# Fitting a helical minibinder to a bacterial monooxygenase

Our target was a bacterial protein annotated as an antibiotic biosynthesis monooxygenase, or possibly one domain of it. The site combined a helix, a neighboring stretch of beta sheet and the loop at the end of the chain. The binder was a helical miniprotein of 88 residues. Every structure and binding outcome here was computed, and none was measured.

The target sequence: MNVYHIWCELKEGARDSEFADAVHAYLGGLKAEGAITGYRLTRRKLGLGHPSLPEWHITIDFEDMAQMDRAFAQVSTRADPVEGLHHAVNSRVGHVFFALYRDFPDPGRVYGEERF

The starting binder: GVEELRRAIEELLREVAALLDDIVRRAGPRRPEVEAPALHFYRVLRFLLGEFLAISGQYSDEEARAIMRQVRRDTLREVAEMRHAVLQ

Folding the sequences together gives this model.
Amino acid sequence: MNVYHIWCELKEGARDSEFADAVHAYLGGLKAEGAITGYRLTRRKLGLGHPSLPEWHITIDFEDMAQMDRAFAQVSTRADPVEGLHHAVNSRVGHVFFALYRDFPDPGRVYGEERF
Amino acid sequence: GVEELRRAIEELLREVAALLDDIVRRAGPRRPEVEAPALHFYRVLRFLLGEFLAISGQYSDEEARAIMRQVRRDTLREVAEMRHAVLQ
Repeated sequence: MNVYHIWCELKEGARDSEFADAVHAYLGGLKAEGAITGYRLTRRKLGLGHPSLPEWHITIDFEDMAQMDRAFAQVSTRADPVEGLHHAVNSRVGHVFFALYRDFPDPGRVYGEERF
Repeated sequence: GVEELRRAIEELLREVAALLDDIVRRAGPRRPEVEAPALHFYRVLRFLLGEFLAISGQYSDEEARAIMRQVRRDTLREVAEMRHAVLQ
């Protein structure tokens, strides 16, 4: 499993419920069509966290690099109704960080044979 | 700046492409099972580095260089692991 991480702050004036609705409409649609394996939207709870981490955290799950390649290509070439959903999310986001992580150990890796 | 970062990204992408091409050429009978994953790896890396460049104004030059050192180190390690898995 590969996991794309997004930490973001909302733009001044953006409403939290509208942002959440936009995220679920967009990523929920991608999940329904099989473009992603899953996603999760979370928000900082009780203020506990490193100050450098933005308030909102999104994870997006991909089974493999082939799924990611197709999904990222779709972001670049999507026609209108899908672009409208993508824009609804991005238009509300100000400061953003992202990173790509993967499950470890890697699925094809055989421990104990690394010595060879 | 942005131009320095863009050049570093392009250099890394060229290096990775050459390493992946070598793995594919050396795969022999396994080439059909390696070629597509290698291409997907390269395209995902290229996309992510393009996204990083697009938001790079959030980082100082020193921070961007540190990120690129990390990217290069970790990416080349993953390519080496792919090479080992294919050519073992």

Each mutant was built on the best design so far and compared with it.

## The target's terminal loop and sheet

Grafting p.Pro37Asp and p.Glu78Phe onto the starting binder improved its predicted grip. Binder Glu78 had formed a salt bridge with target Arg102; phenylalanine gave that up but lay against both Arg102 and Phe116, plausibly burying more nonpolar surface. Binder position 37 had no lasting contact before or after, although its share of the gain could not be separated. Both mutations were carried forward.

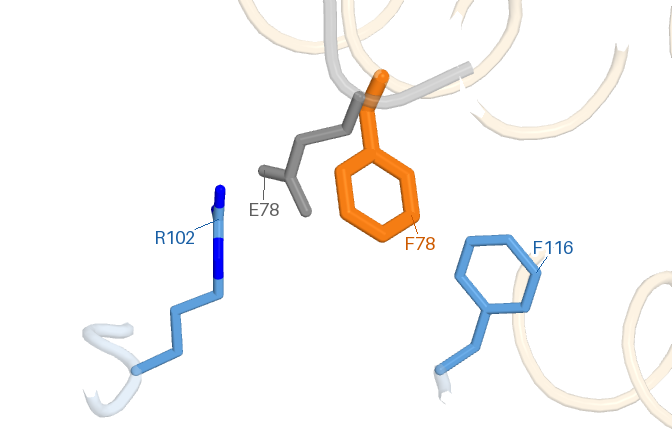
Here is p.Glu78Phe, with the old side chain in gray, the new one in orange and target Arg102 and Phe116 in blue. These views use one predicted model apiece and draw its polar contacts as dashes; the description keeps to bonds found in a majority of the models.

Against the best design so far, the mutant with p.Ala38Ser and p.Glu51Gln was predicted to be about equivalent. Binder Gln51 stayed on target Phe98 and added a hydrogen bond to target Tyr4, while position 38 remained out of regular contact. The new bond brought no evident net gain, and neither mutation was kept.

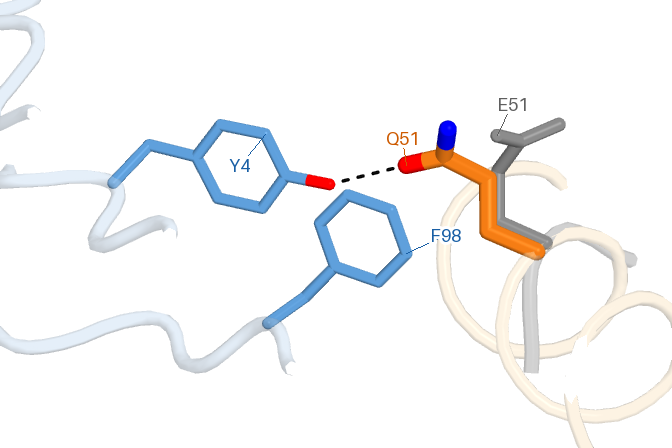
This is p.Glu51Gln beside target Tyr4 and Phe98.

The model suggested that p.Phe47Leu with p.Gln58Glu left affinity far lower than before. Binder Leu47 still met target Phe72, though without an aromatic ring. Binder Glu58 held on to target His95 but lost the hydrogen bond to the Val96 backbone, perhaps because glutamate lacks glutamine's amide donor. Either change could have been costly, and both were dropped.

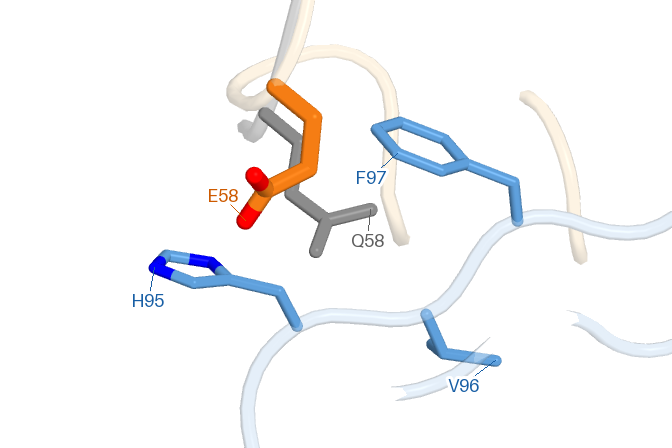
We see p.Gln58Glu with target His95, Val96 and Phe97.

The mutant carrying p.Phe41Met, p.Leu48Phe and p.Phe78Tyr showed reduced predicted binding and was set aside. Binder position 41 kept target Met65, and position 48 kept target Tyr4, Phe72 and Leu100. Binder Tyr78 stayed on target Arg102 but traded Phe116 for Met65, which binder Val44 no longer reached. The larger rings may have disturbed the fit.

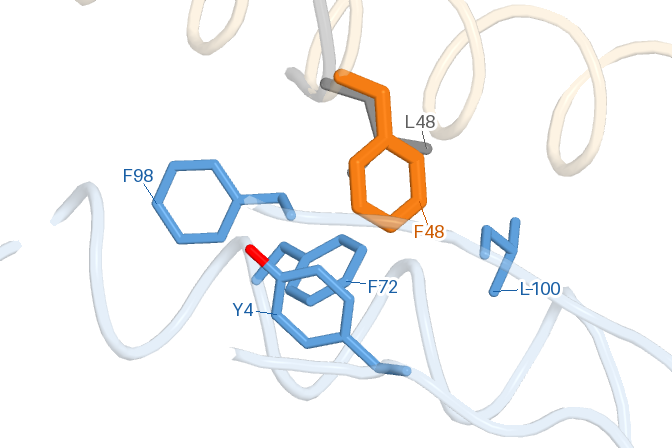
Target Tyr4, Phe72, Phe98 and Leu100 surround p.Leu48Phe.

Adding p.Arg69Glu and p.Phe78Glu to the best design so far loosened its modelled grip, so neither stayed. Binder position 69 made no stable contact in either form. Binder Glu78 recovered the salt bridge to target Arg102 at the expense of packing against Arg102 and Phe116, which suggested that packing was worth more here than pairing charges.

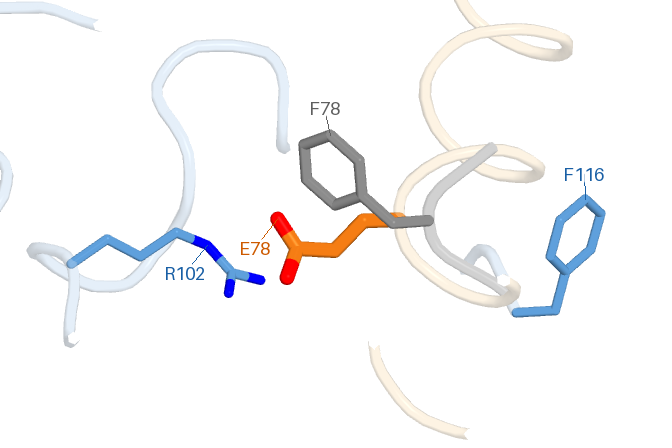
Here p.Phe78Glu appears with target Arg102 and Phe116.

## Around target Phe72, Phe116 and the rim

Compared with the best design so far, p.Phe47Tyr with p.Met82Tyr gave far stronger predicted binding. Binder Tyr47 kept a ring against target Phe72, and Tyr82, on the third helix, reached target Arg115 as well as Phe116. Binder Leu20, Arg30 and Asp37 also settled against target Phe116, Gly112 and Arg115, respectively. A better enclosed target tail was a plausible explanation, though neither tyrosine was tested alone. Both were carried forward.

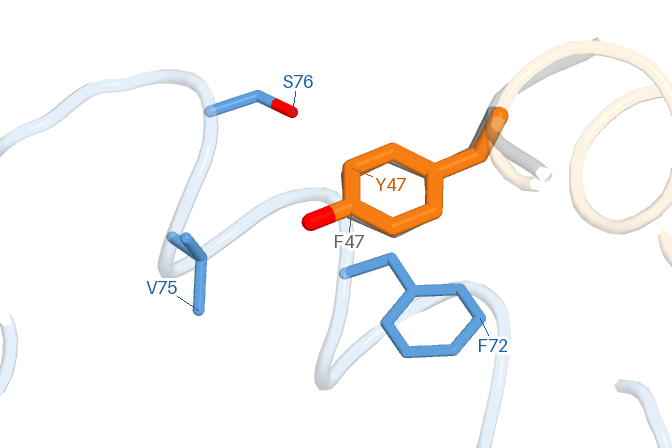
This view shows p.Phe47Tyr with target Phe72, Val75 and Ser76.

According to the model, p.Arg30Lys, p.Phe41Val and p.Gln88His left affinity much lower. Despite keeping the charge, binder Lys30 lost arginine's contact with target Gly112 and its salt bridge to Glu114. The smaller binder Val41 reached target Met65 but not Phe116, and His88 lost a glancing contact with target Tyr111. Binder Asp37 also let go of target Arg115 and the Phe116 backbone. The mutant was discarded.

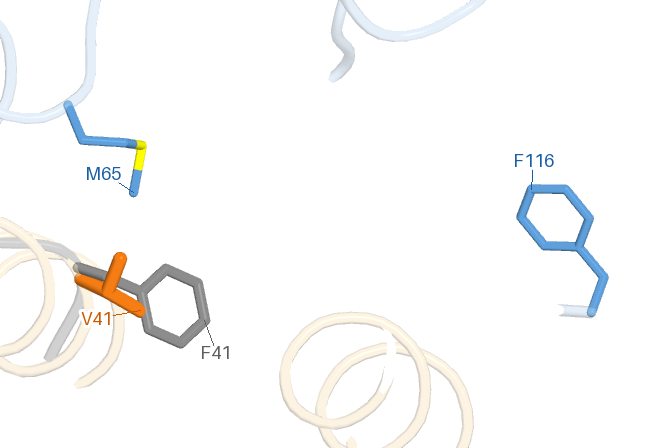
We see p.Phe41Val alongside target Met65 and Phe116.

The p.Val2Arg and p.Gln70Arg mutant showed reduced computed binding and was not kept. Neither binder position, on the first and third helices, engaged the target consistently before or after, and binder Tyr82 even gained contact with target Glu114. The contacts did not explain this loss.

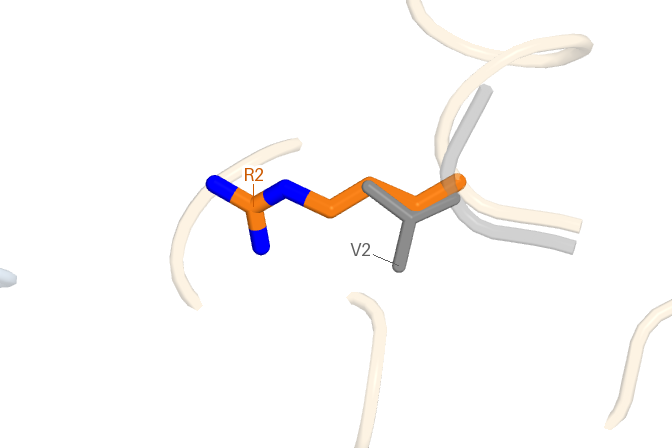
This is p.Val2Arg, with no target residue near enough to draw.

Introducing p.Gln58Trp and p.Val79Glu greatly loosened the predicted grip. Binder Trp58 still leaned on target His95, but without glutamine's hydrogen bonds to His95 and the Val96 backbone. Binder Glu79 lost valine's faint contact with target Phe116. The binder shifted, and its Arg30 and Asp37 lost contacts with the tail, so the damage seemed to spread beyond the mutated sites. Both mutations were rejected.

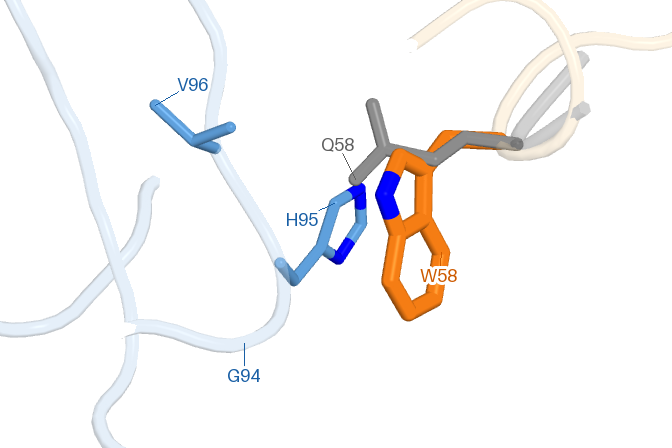
Target Gly94, His95 and Val96 are drawn beside p.Gln58Trp.

Set against the best design so far, p.Ile55Val, p.Phe78Val and p.Ala85Leu together were roughly equivalent in predicted strength. Binder Val55 lost target Phe98, and Val78 lost target Arg102 while keeping Phe116. In return, binder Leu85 pressed more fully on target Arg109 and Glu114, and binder Glu81 formed a salt bridge with Arg102. Gains may have balanced losses, and the mutations were not adopted.

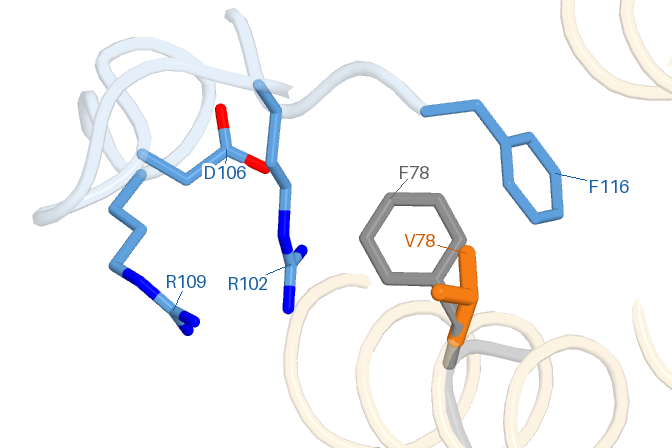
Here is p.Phe78Val with target Arg102, Asp106, Arg109 and Phe116.

The model indicated that p.Asp37Ser, p.Leu48Val and p.Tyr82Trp left affinity far lower. Binder Ser37 lost aspartate's hold on target Arg115 and Phe116, Trp82 kept only target Phe116, and binder Arg30 came off the tail. Binder Val48 reached target Phe72 but no longer Tyr4 or Leu100, probably because it was too short. With losses at both center and rim, no single mutation could be blamed, and none was retained.

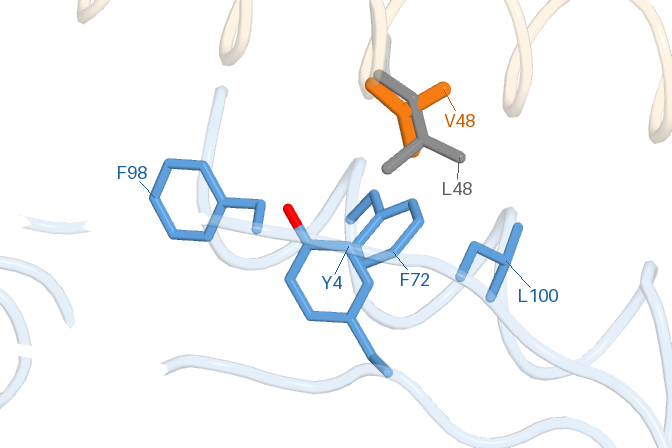
This view places p.Leu48Val among target Tyr4, Phe72, Phe98 and Leu100.

The mutant with p.Phe52Tyr and p.Tyr82Glu showed weaker modelled binding and was dropped. Binder position 52 only grazed target Phe98 with either ring. Binder Glu82 stayed on target Phe116 but replaced packing against Arg115 with a hydrogen bond to its backbone. Binder Arg30 and Asp37 again lost tail contacts, hinting that tyrosine had supported that arrangement better than glutamate or tryptophan.

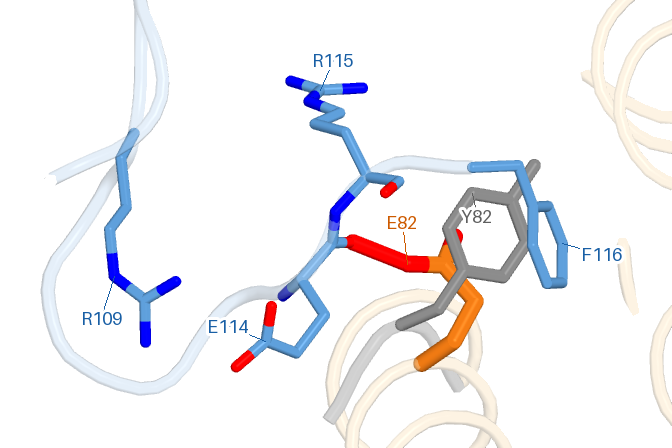
We see p.Tyr82Glu with target Arg109, Glu114, Arg115 and Phe116.

## The binder's second helix across the target's sheet and helix

Grafting p.Ala38Ser, p.Glu51Gln and p.Ile55Leu onto the best design so far improved its predicted grip, and all three were carried forward. Binder Ser38 brushed target Phe116 as alanine had, and Gln51 added its hydrogen bond to target Tyr4. Binder Leu55 kept target Val96 and Phe98, while binder Phe52 now rested firmly on Phe98. The first two mutations had been neutral together, which pointed to leucine's shape, although that earlier comparison used a different background.

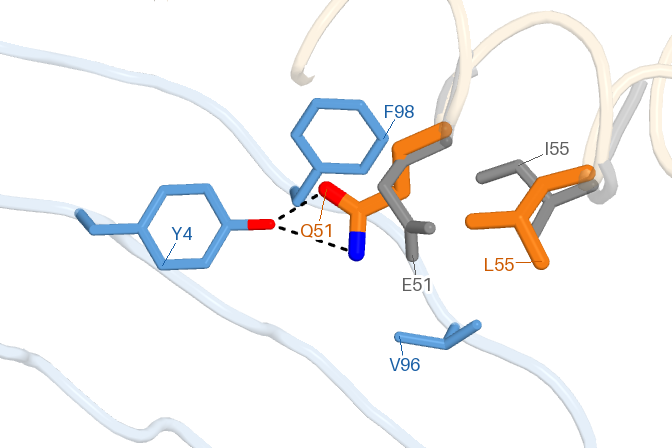
Here are p.Ile55Leu and p.Glu51Gln with target Tyr4, Val96 and Phe98.

Next to the best design so far, the p.Phe41Gln and p.Leu48Lys mutant was predicted to bind far more weakly. It could not be placed reliably, so its contacts were unknown. Binder Phe41 had covered target Met65 and Phe116, and Leu48 had nestled among target Tyr4, Phe72, Phe98 and Leu100. Burying an amide and a charge in such nonpolar surroundings was probably costly. Neither mutation stayed.

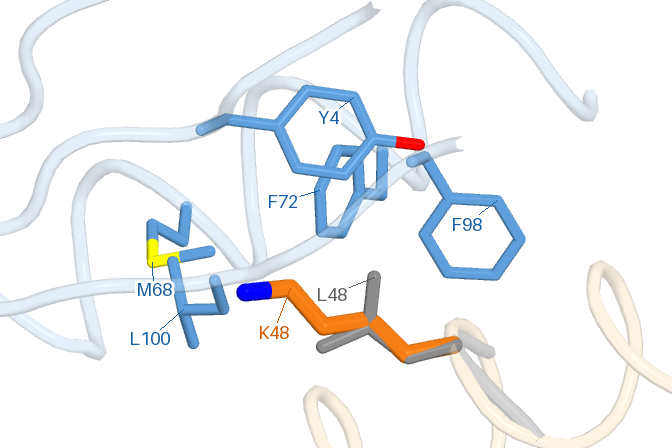
With the mutant laid onto the earlier design's pose, p.Leu48Lys appears among target Tyr4, Met68, Phe72, Phe98 and Leu100.

The model suggested that p.Arg30Gln, p.Asp37Leu and p.Tyr47Glu left affinity far below its previous level. Again, no trustworthy arrangement of the complex emerged. Binder Arg30 and Asp37 had held the target's tail, and Tyr47 had lain on target Phe72. Removing those polar partners while exchanging a ring for a charge could have undermined both regions. The mutant was discarded.

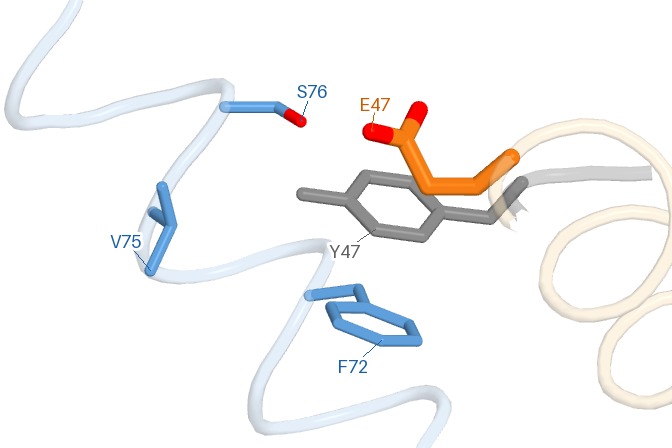
This is p.Tyr47Glu with target Phe72, Val75 and Ser76.

The mutant combining p.His40Thr, p.Tyr47Ile and p.Leu55Phe showed reduced predicted binding and was set aside. Binder Thr40 still touched target Met65, Ala66 and Asp69 but lost the hydrogen bond to Asp69, while Ile47 stayed on target Phe72. Binder Phe55 kept target Phe98 and exchanged Val96 for His86. Its bulk may have displaced its neighbors, since binder Leu48 lost target Phe98 and Leu100, and binder Gln51 also lost Phe98.

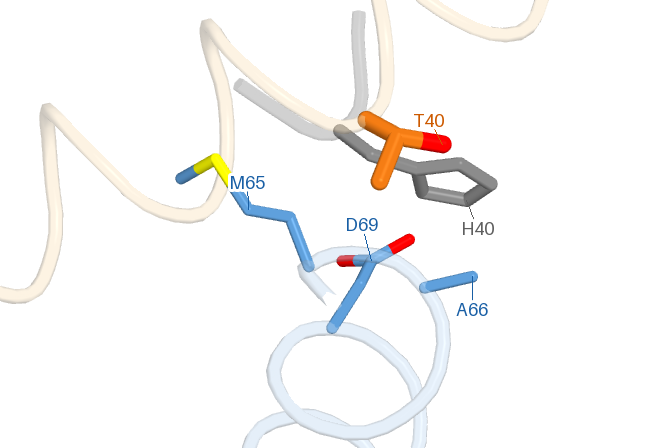
Target Met65, Ala66 and Asp69 are shown with p.His40Thr.

Putting p.His40Ser and p.Phe78Glu into the best design so far sharply loosened its computed grip. Binder Ser40 kept only target Met65, losing Ala66 and Asp69 along with the hydrogen bond. Binder Glu78 once more exchanged packing for a salt bridge to target Arg102, and binder Arg30 and Asp37 lost tail contacts. The hold on both helix and tail seemed to suffer, and neither mutation was kept.

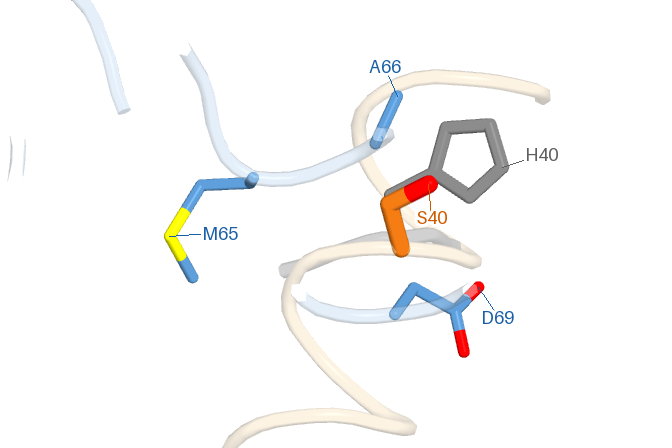
Here p.His40Ser appears beside target Met65, Ala66 and Asp69.

## The whole interface

The best design overall carried p.Pro37Asp, p.Ala38Ser, p.Phe47Tyr, p.Glu51Gln, p.Ile55Leu, p.Glu78Phe and p.Met82Tyr. It was predicted to bind far better than the start, and its interface was modelled with confidence.

Its sequence: GVEELRRAIEELLREVAALLDDIVRRAGPRRPEVEADSLHFYRVLRYLLGQFLALSGQYSDEEARAIMRQVRRDTLRFVAEYRHAVLQ

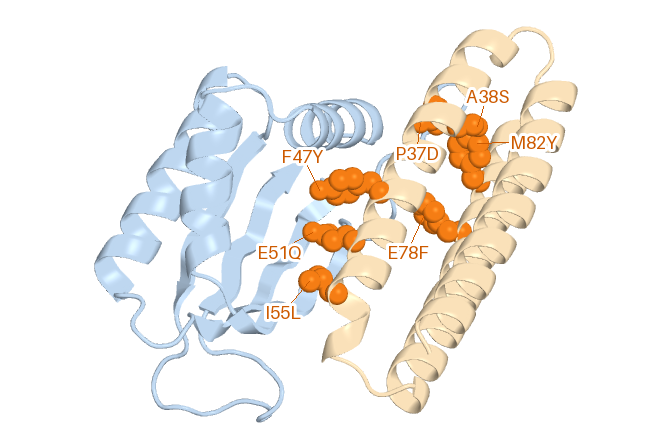
The whole final complex shows the target in pale blue, the binder in pale orange and the side chains that differ from the start as orange spheres.

So what did this target want? Because mutations came in groups, the preferences at individual positions remained inferences. The predictions favored a nonpolar face on the binder's second helix: Phe41 and Val44 against the target's helix, an aromatic ring at 47 against target Phe72, Leu48 where helix met sheet, and Leu55 over target Val96 and Phe98. Polar side chains bordered that face, with binder His40 and Arg43 bonding to target Asp69, Gln51 to target Tyr4, and Gln58 to target His95 and the Val96 backbone.

At the tail, the predictions favored enclosing target Phe116 with binder Phe41, Tyr82 and a nonpolar residue at 78, while binder Arg30 paired with target Glu114 and binder Asp37 bonded to the tail's backbone.

They went against mutants that put charge at binder positions 47, 48, 78 or 82, shortened the side chains at 40, 41 or 48, or replaced the amide at 58. Above all, they favored keeping the nonpolar center snugly filled while holding the target's tail in place.